The target is thioredoxin from Bacillus.

Target sequence: MPVYRVTDMNFNESVFRGTTPVLVEFTAGWCKPCKELASIIEKISDDKKEEAEFYIADVDECYAIAAKYRITALPTVIVFKDGQQISKHEGLATREKLLELLGV

Starting nanobody, numbered sequentially along the chain: DVQLVESGGGLVQAGGSLGLSCAASGTLLVIHRTGWYRQAPGKQREMVATSSKNGDITYADSAKGRFTISRDNAKNTVYLQMNSLKPEDTAVYYCNYMIDIGEAMFLIYWGQGTQVTVSS

A model of the two together, with the target as the first chain:
Amino acid sequence: MPVYRVTDMNFNESVFRGTTPVLVEFTAGWCKPCKELASIIEKISDDKKEEAEFYIADVDECYAIAAKYRITALPTVIVFKDGQQISKHEGLATREKLLELLGV
Amino acid sequence: DVQLVESGGGLVQAGGSLGLSCAASGTLLVIHRTGWYRQAPGKQREMVATSSKNGDITYADSAKGRFTISRDNAKNTVYLQMNSLKPEDTAVYYCNYMIDIGEAMFLIYWGQGTQVTVSS
């Protein structure tokens, strides 16, 4: 199942809609390690779709959101819960690390 | 570590021109992408122009035909030539650099911004 893309227009509606954790990977189309991380995230989303939601944000399309959350590295993962950022990780990550960030 | 210094902003009358520059300091820089963004009071930051190492250039619709991005890789400097300026171009202009550090990660650096004010 593909992880859905967010935009500057729908980020808040998508990310702050519910009460489960939301993981957002900040990525770019030219970023090879971002694609490696996205593959791991997609597998987690298959297992955990009732416990968390998963999105990608392309920094070449989400300029306002990338600036707001001070994205200084790619890939970067931010987890949101209850309208708040609860964790942030820069670089590649294992499945185990991503589950830890999500709290599931 | 990389430090970005923007220059060239200022006050200009409508119809005028300004050239912005952004120099990146640091050693052994592999610049993957660079660009100019702007933020007007009360608005979100938006892309103006970007340039990749492969020569791909993208302009926002509002900049096409009036603005030209260029880069001097030997000086690690990116430029934005702005012509036919309009009052709606008034904003703080930021450069950024996306640097390939060879560690399966890219770093993104932003400048501190330079004010451009276009009076009618």

All structures and binding changes here are computed predictions, not laboratory measurements.

The first candidate carries R33→L in the binder's CDR1, where arginine packs against target W30 and forms a salt bridge with target D60. Predicted affinity after the substitution is sharply reduced, and no reliable binding pose emerges. Leucine can neither pair with the aspartate nor donate a side-chain hydrogen bond, which may explain the loss.

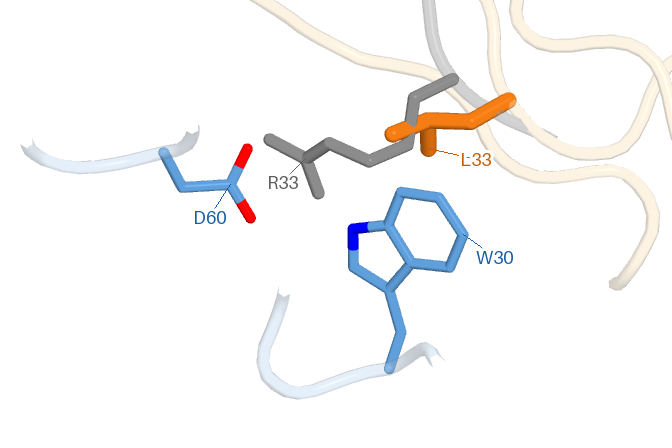
R33→L near target W30 and D60, with the old side chain gray, the new one orange and target residues blue. The close-ups each come from a single predicted structure, whose polar contacts are dashed; the text counts only contacts that most of the models share.

I108→P alters a CDR3 residue that touches target T72 and L74 and makes a backbone hydrogen bond with T72. This candidate is predicted to bind far more loosely than the starting design, and cannot be placed with confidence. Proline has no backbone NH and restricts the chain, so it probably disrupts the pairing with the target's loop.

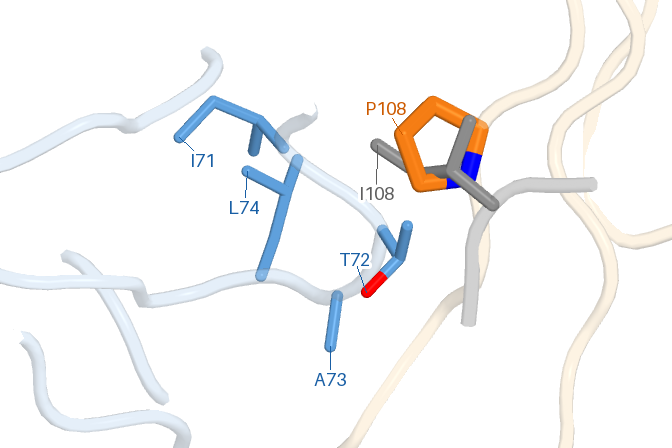
I108→P beside target T72, A73 and L74.

R33→H again replaces the arginine that meets target W30 and D60. Modeling suggests that the binder roughly retains its affinity, and the starting design remains the running best. Histidine gives up the salt bridge but packs on W30 and hydrogen-bonds to it, which may compensate in a way leucine cannot.

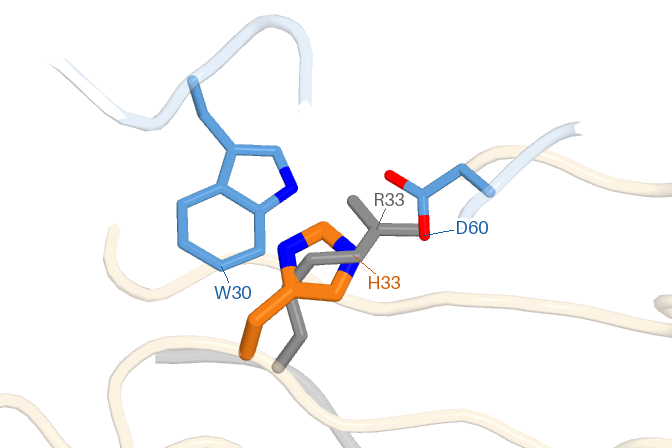
R33→H near target W30 and D60.

F106→I changes a CDR3 ring that rests on target W30, C31 and P33, while its backbone hydrogen-bonds to target L74. Predicted affinity rises, making this the running best. Isoleucine keeps the backbone bond and packs on W30 and L74. Binder R33 adds packing on target D60, while binder A104 and M105 lose touch with target P33 and G91, respectively. A smaller aliphatic side chain seems to fit this site better.

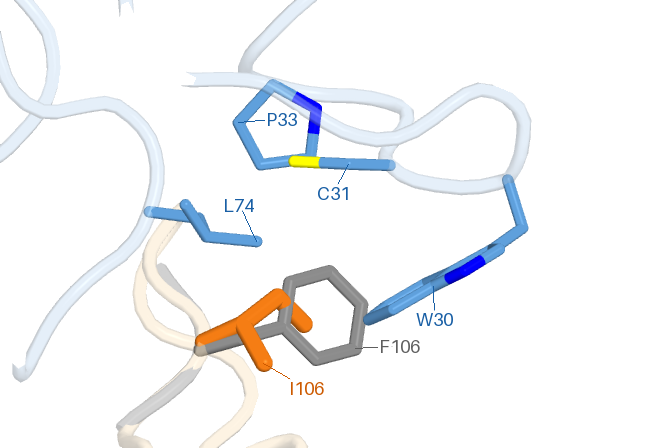
F106→I among target W30, C31, P33 and L74.

The next candidate combines L28→T, M98→V and I106→L. Binder L28 in CDR1 has no lasting target contact, M98 in CDR3 touches target W30 and V59, and I106 touches W30 and L74. Predicted affinity improves, and all three substitutions enter the running best.

T28 stays clear of the target, V98 retains W30, and L106 packs on W30 and C31 with its backbone bond intact. Binder M105 regains target G91, and framework R45 meets target Y63 as Q44 leaves target A64. No one substitution can be credited. Binder R33 loses its contacts with D60, so the salt bridge appears dispensable here.

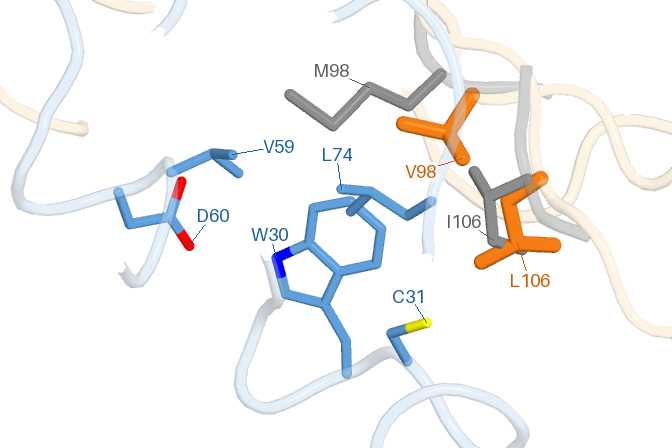
I106→L and M98→V near target W30, C31, V59 and L74.

R33→S and V98→I alter two residues that rest on target W30, and L107→Q alters a CDR3 residue against target A73. The binder is expected to hold the target far more loosely, and the model settles on no dependable pose. Shortening residue 33 and making residue 107 polar could both cost packing, but the effects cannot be separated.

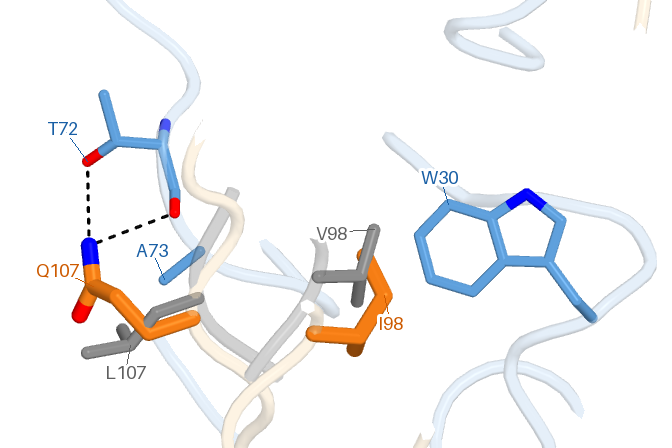
L107→Q and V98→I near target W30, T72 and A73.

V98→F enlarges a side chain that touches target W30. Modeling suggests a loss of affinity. The ring reaches target L74 as well as W30, and binder I108 takes over the contact with target A73 from L107. The extra bulk may displace neighboring CDR3 residues.

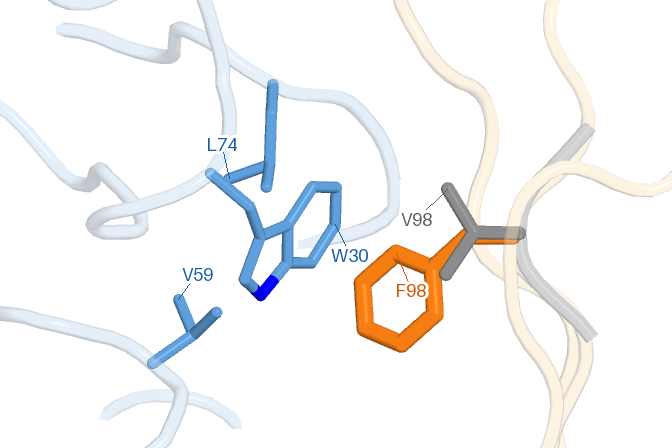
V98→F near target W30, V59 and L74.

L106→F restores the original ring where leucine packs on target W30 and C31. Predicted affinity falls. Phenylalanine keeps these contacts and the backbone bond to target L74, and adds target P33. Touching more residues does not explain the result, and the shape of the side chain probably matters more.

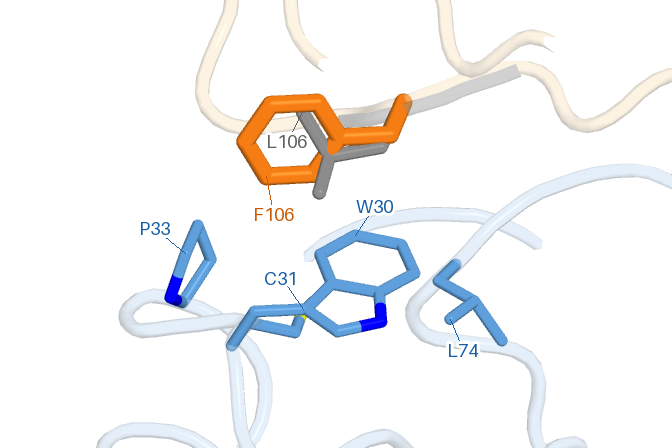
L106→F among target W30, C31, P33 and L74.

V98→T, L106→I and I108→F together change binder residues that touch target W30, W30 and C31, and T72 and L74, respectively. Predicted affinity is greatly reduced. T98 still meets W30, I106 adds target P33, and binder A104 gains a backbone bond with target L92. F108 keeps its hold on T72 but trades L74 for W30 and V59. A misplaced ring or a polar threonine against the tryptophan could be responsible, though neither is isolated.

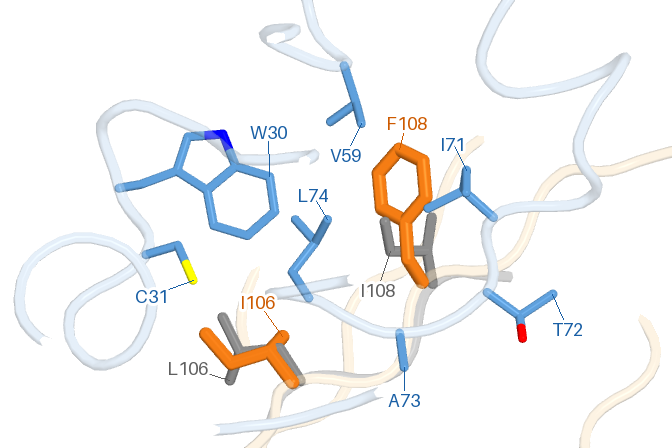
L106→I and I108→F near target W30, C31, V59, T72 and L74.

Another candidate pairs H32→L, at a CDR1 residue lying on target W30, with L106→Y and I108→D, at the residues covering target W30, C31, T72 and L74. It is predicted to bind much more weakly than the running best. L32 loses steady contact, Y106 packs as phenylalanine did, and D108 keeps only its backbone bond to T72. Lost packing and a charge beside a nonpolar surface are plausible contributors.

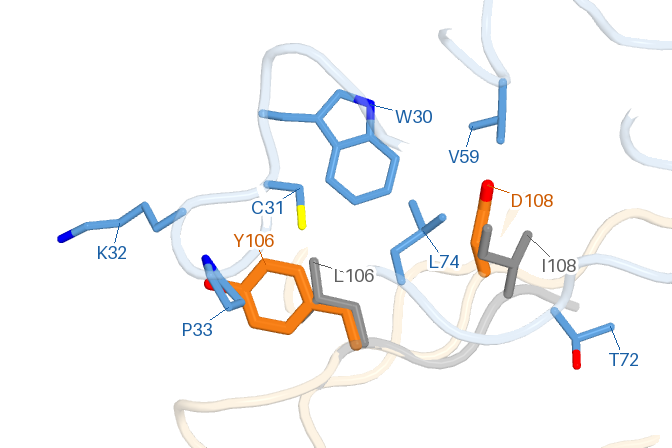
L106→Y and I108→D near target W30, C31, P33, T72 and L74.

R33→N shortens an arginine that now contacts only target W30. Modeling suggests that the binder loses much of its affinity. Asparagine still touches W30, while framework contacts shift: M47 replaces R45 on target Y63, and Q44 returns to target A64. With no salt bridge left to lose, the drop hints that arginine's broad, flat end covers the tryptophan better than a small amide does.

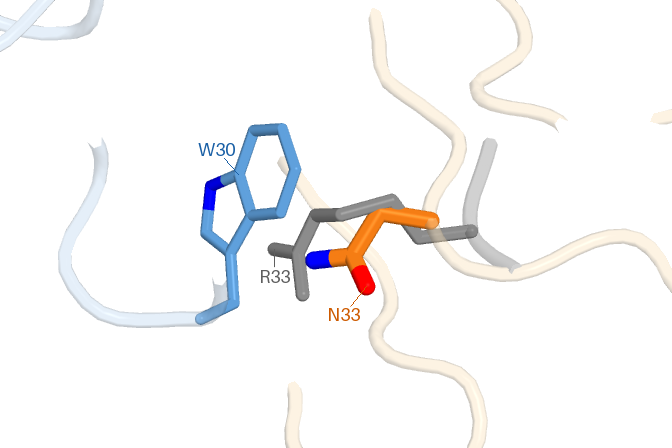
R33→N beside target W30.

H32→Y replaces the histidine that packs on target W30. Predicted affinity rises, and the candidate becomes the running best. Tyrosine keeps that packing and hydrogen-bonds to the backbone of target W30 and K32. Framework Y37 also gains a hydrogen bond to target D60, and binder L106 reaches target P33. The longer ring probably brings its hydroxyl within range of the target's main chain.

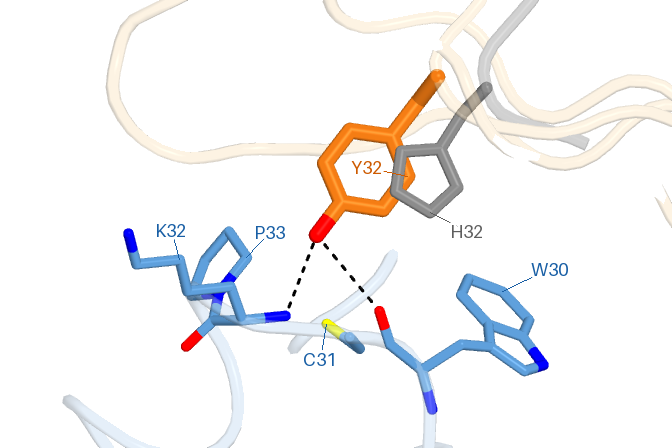
H32→Y near target W30, C31, K32 and P33.

Y32→L, R33→H and I108→V change the tyrosine bonded to the target backbone, the arginine on target W30 and the isoleucine on target T72 and L74. Predicted affinity is far lower. L32 makes no lasting contact, H33 still packs on W30, and V108 keeps L74 and the backbone bond but no longer packs on T72. Binder A104 also leaves target P33. Histidine alone was tolerated earlier, so the other substitutions are likelier causes, although the background has changed.

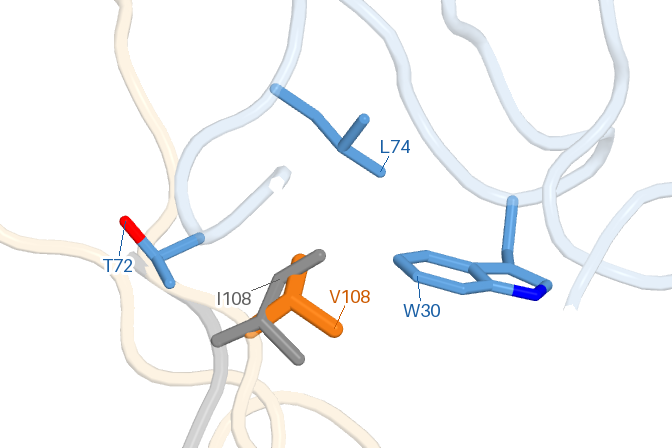
I108→V near target W30, T72 and L74.

A104→Y puts a large ring where CDR3 touches target P33 and L92. This candidate is predicted to bind about as well as the running best, and is not carried forward. Tyrosine meets the same residues as alanine, suggesting there is room here but little to gain by filling it.

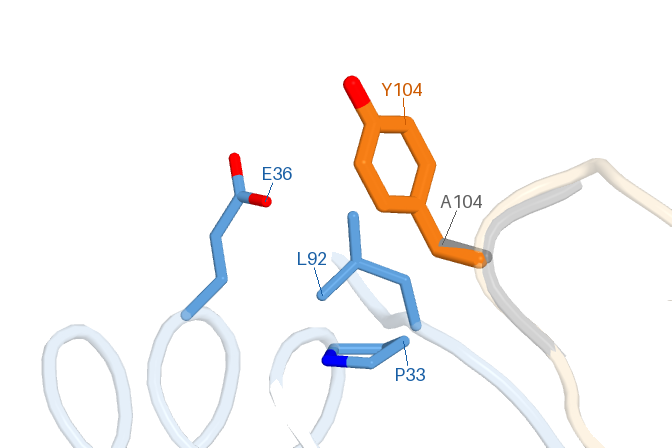
A104→Y near target P33, E36 and L92.

V98→F, at the valine on target W30, returns with binder Y32 now present. Modeling suggests that the binder loses affinity. The ring again reaches target L74, but Y32 loses its bond to target K32, and binder L106 slips off target C31 and P33. Crowding of neighboring residues would account for both results with this substitution.

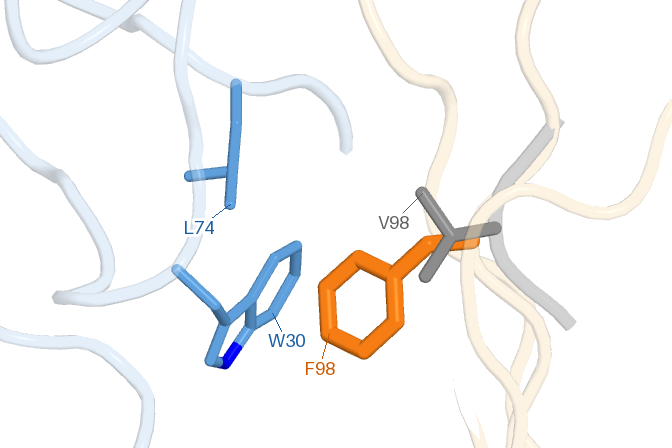
V98→F near target W30 and L74.

Y32→W replaces the ring that packs on target W30 and bonds to the backbone of W30 and K32. Predicted affinity falls. Tryptophan keeps the bond to W30 but loses the packing there, and lies against K32 without bonding to it. Tyrosine's particular geometry seems to matter more than aromatic size.

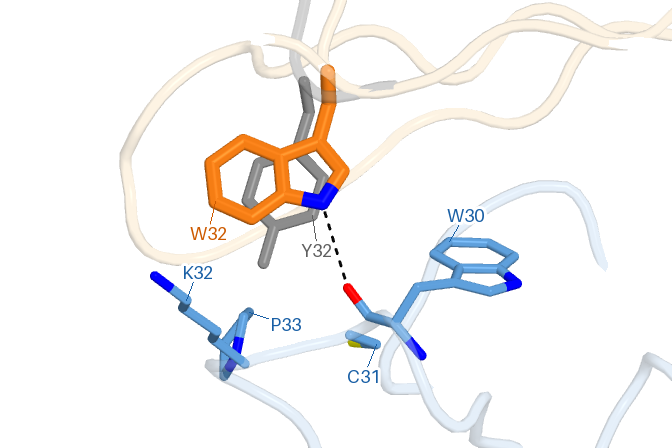
Y32→W near target W30, C31, K32 and P33.

L106→F is revisited, with leucine now packing on target C31 and P33. Predicted affinity is reduced. The ring adds target W30, but binder Y32 loses its bond to target K32, Y37 its bond to target D60, and I108 its packing on target T72. The larger side chain may unsettle the surrounding interface.

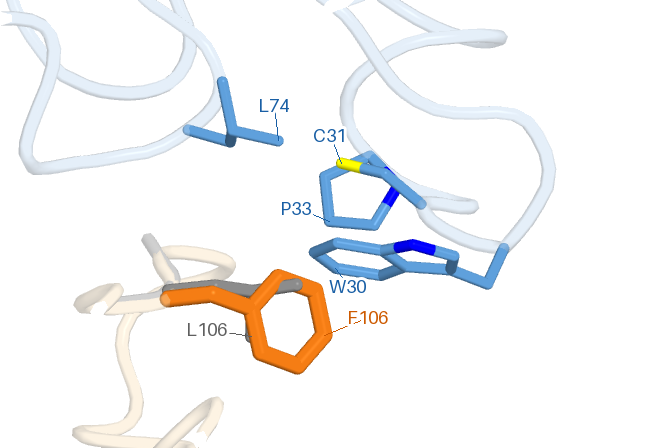
L106→F among target W30, C31, P33 and L74.

I108→L moves the branch of the side chain against target T72 and L74. The candidate is expected to bind much like the running best, which keeps isoleucine. Leucine preserves the packing and backbone bond, though framework Y37 stops touching target Y63. Either isomer appears to fill this site.

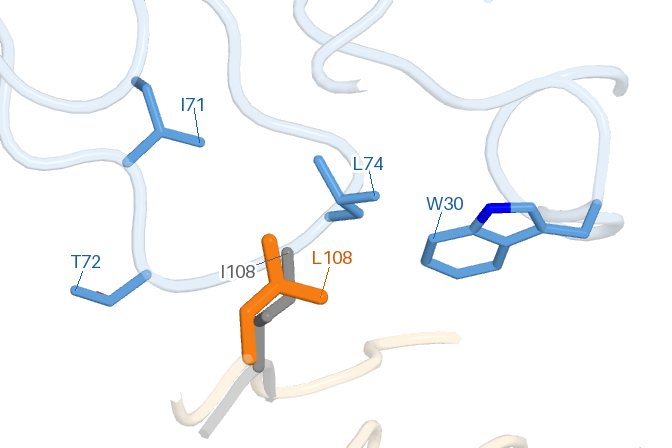
I108→L near target W30, T72 and L74.

R33→K, A104→Q and I108→V alter the residues on target W30, on P33 and L92, and on T72 and L74, respectively. Modeling suggests a large loss of affinity. K33 and Q104 keep their predecessors' contacts, V108 loses packing on T72, and binder Y37 loses its bond to target D60. Lysine's lack of a flat end and valine's shorter reach may both contribute, but neither is tested alone.

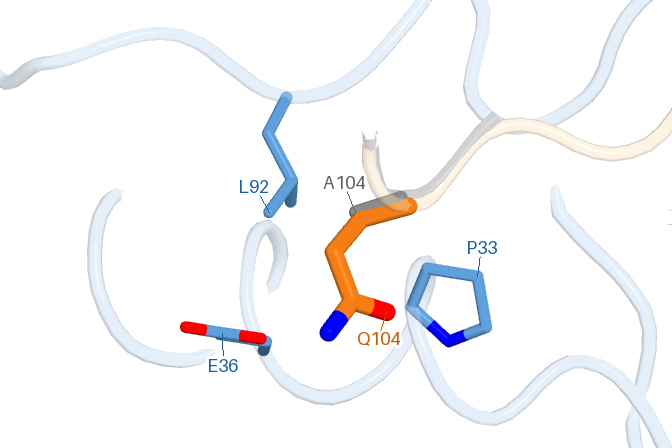
A104→Q near target P33, E36 and L92.

The best design overall carries L28→T, H32→Y, M98→V and F106→L. It has a confidently modeled interface and is predicted to bind far better than the starting nanobody.

Final sequence: DVQLVESGGGLVQAGGSLGLSCAASGTTLVIYRTGWYRQAPGKQREMVATSSKNGDITYADSAKGRFTISRDNAKNTVYLQMNSLKPEDTAVYYCNYVIDIGEAMLLIYWGQGTQVTVSS

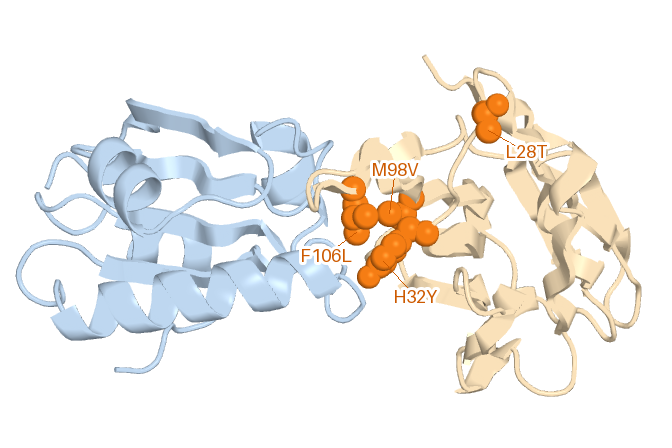
The final complex, with the target pale blue, the binder pale orange and side chains that differ from the start as orange spheres.

The predictions favor a binder that surrounds target W30 and pairs its CDR3 backbone with target T72 and L74. In CDR1, they favor tyrosine at 32, which both packs and reaches the target backbone, and arginine at 33, where histidine was tolerated in the starting design. In CDR3, they favor compact valine at 98, leucine at 106 against target C31 and P33, and isoleucine or leucine at 108. Position 104 accepts alanine or tyrosine. Binder M105 and L107 cover target A73, and framework Y37 and R45 meet target Y63, with Y37 also bonding to D60, though these residues were never varied alone.

The predictions argue against phenylalanine at 98 or 106, tryptophan at 32, leucine or asparagine at 33, and proline at 108. Leucine at 32 and valine, aspartate or phenylalanine at 108 are suspect too, but appear only in combinations. Around target W30, a well-fitted side chain tends to fare better in the models than a bulkier one that touches more residues.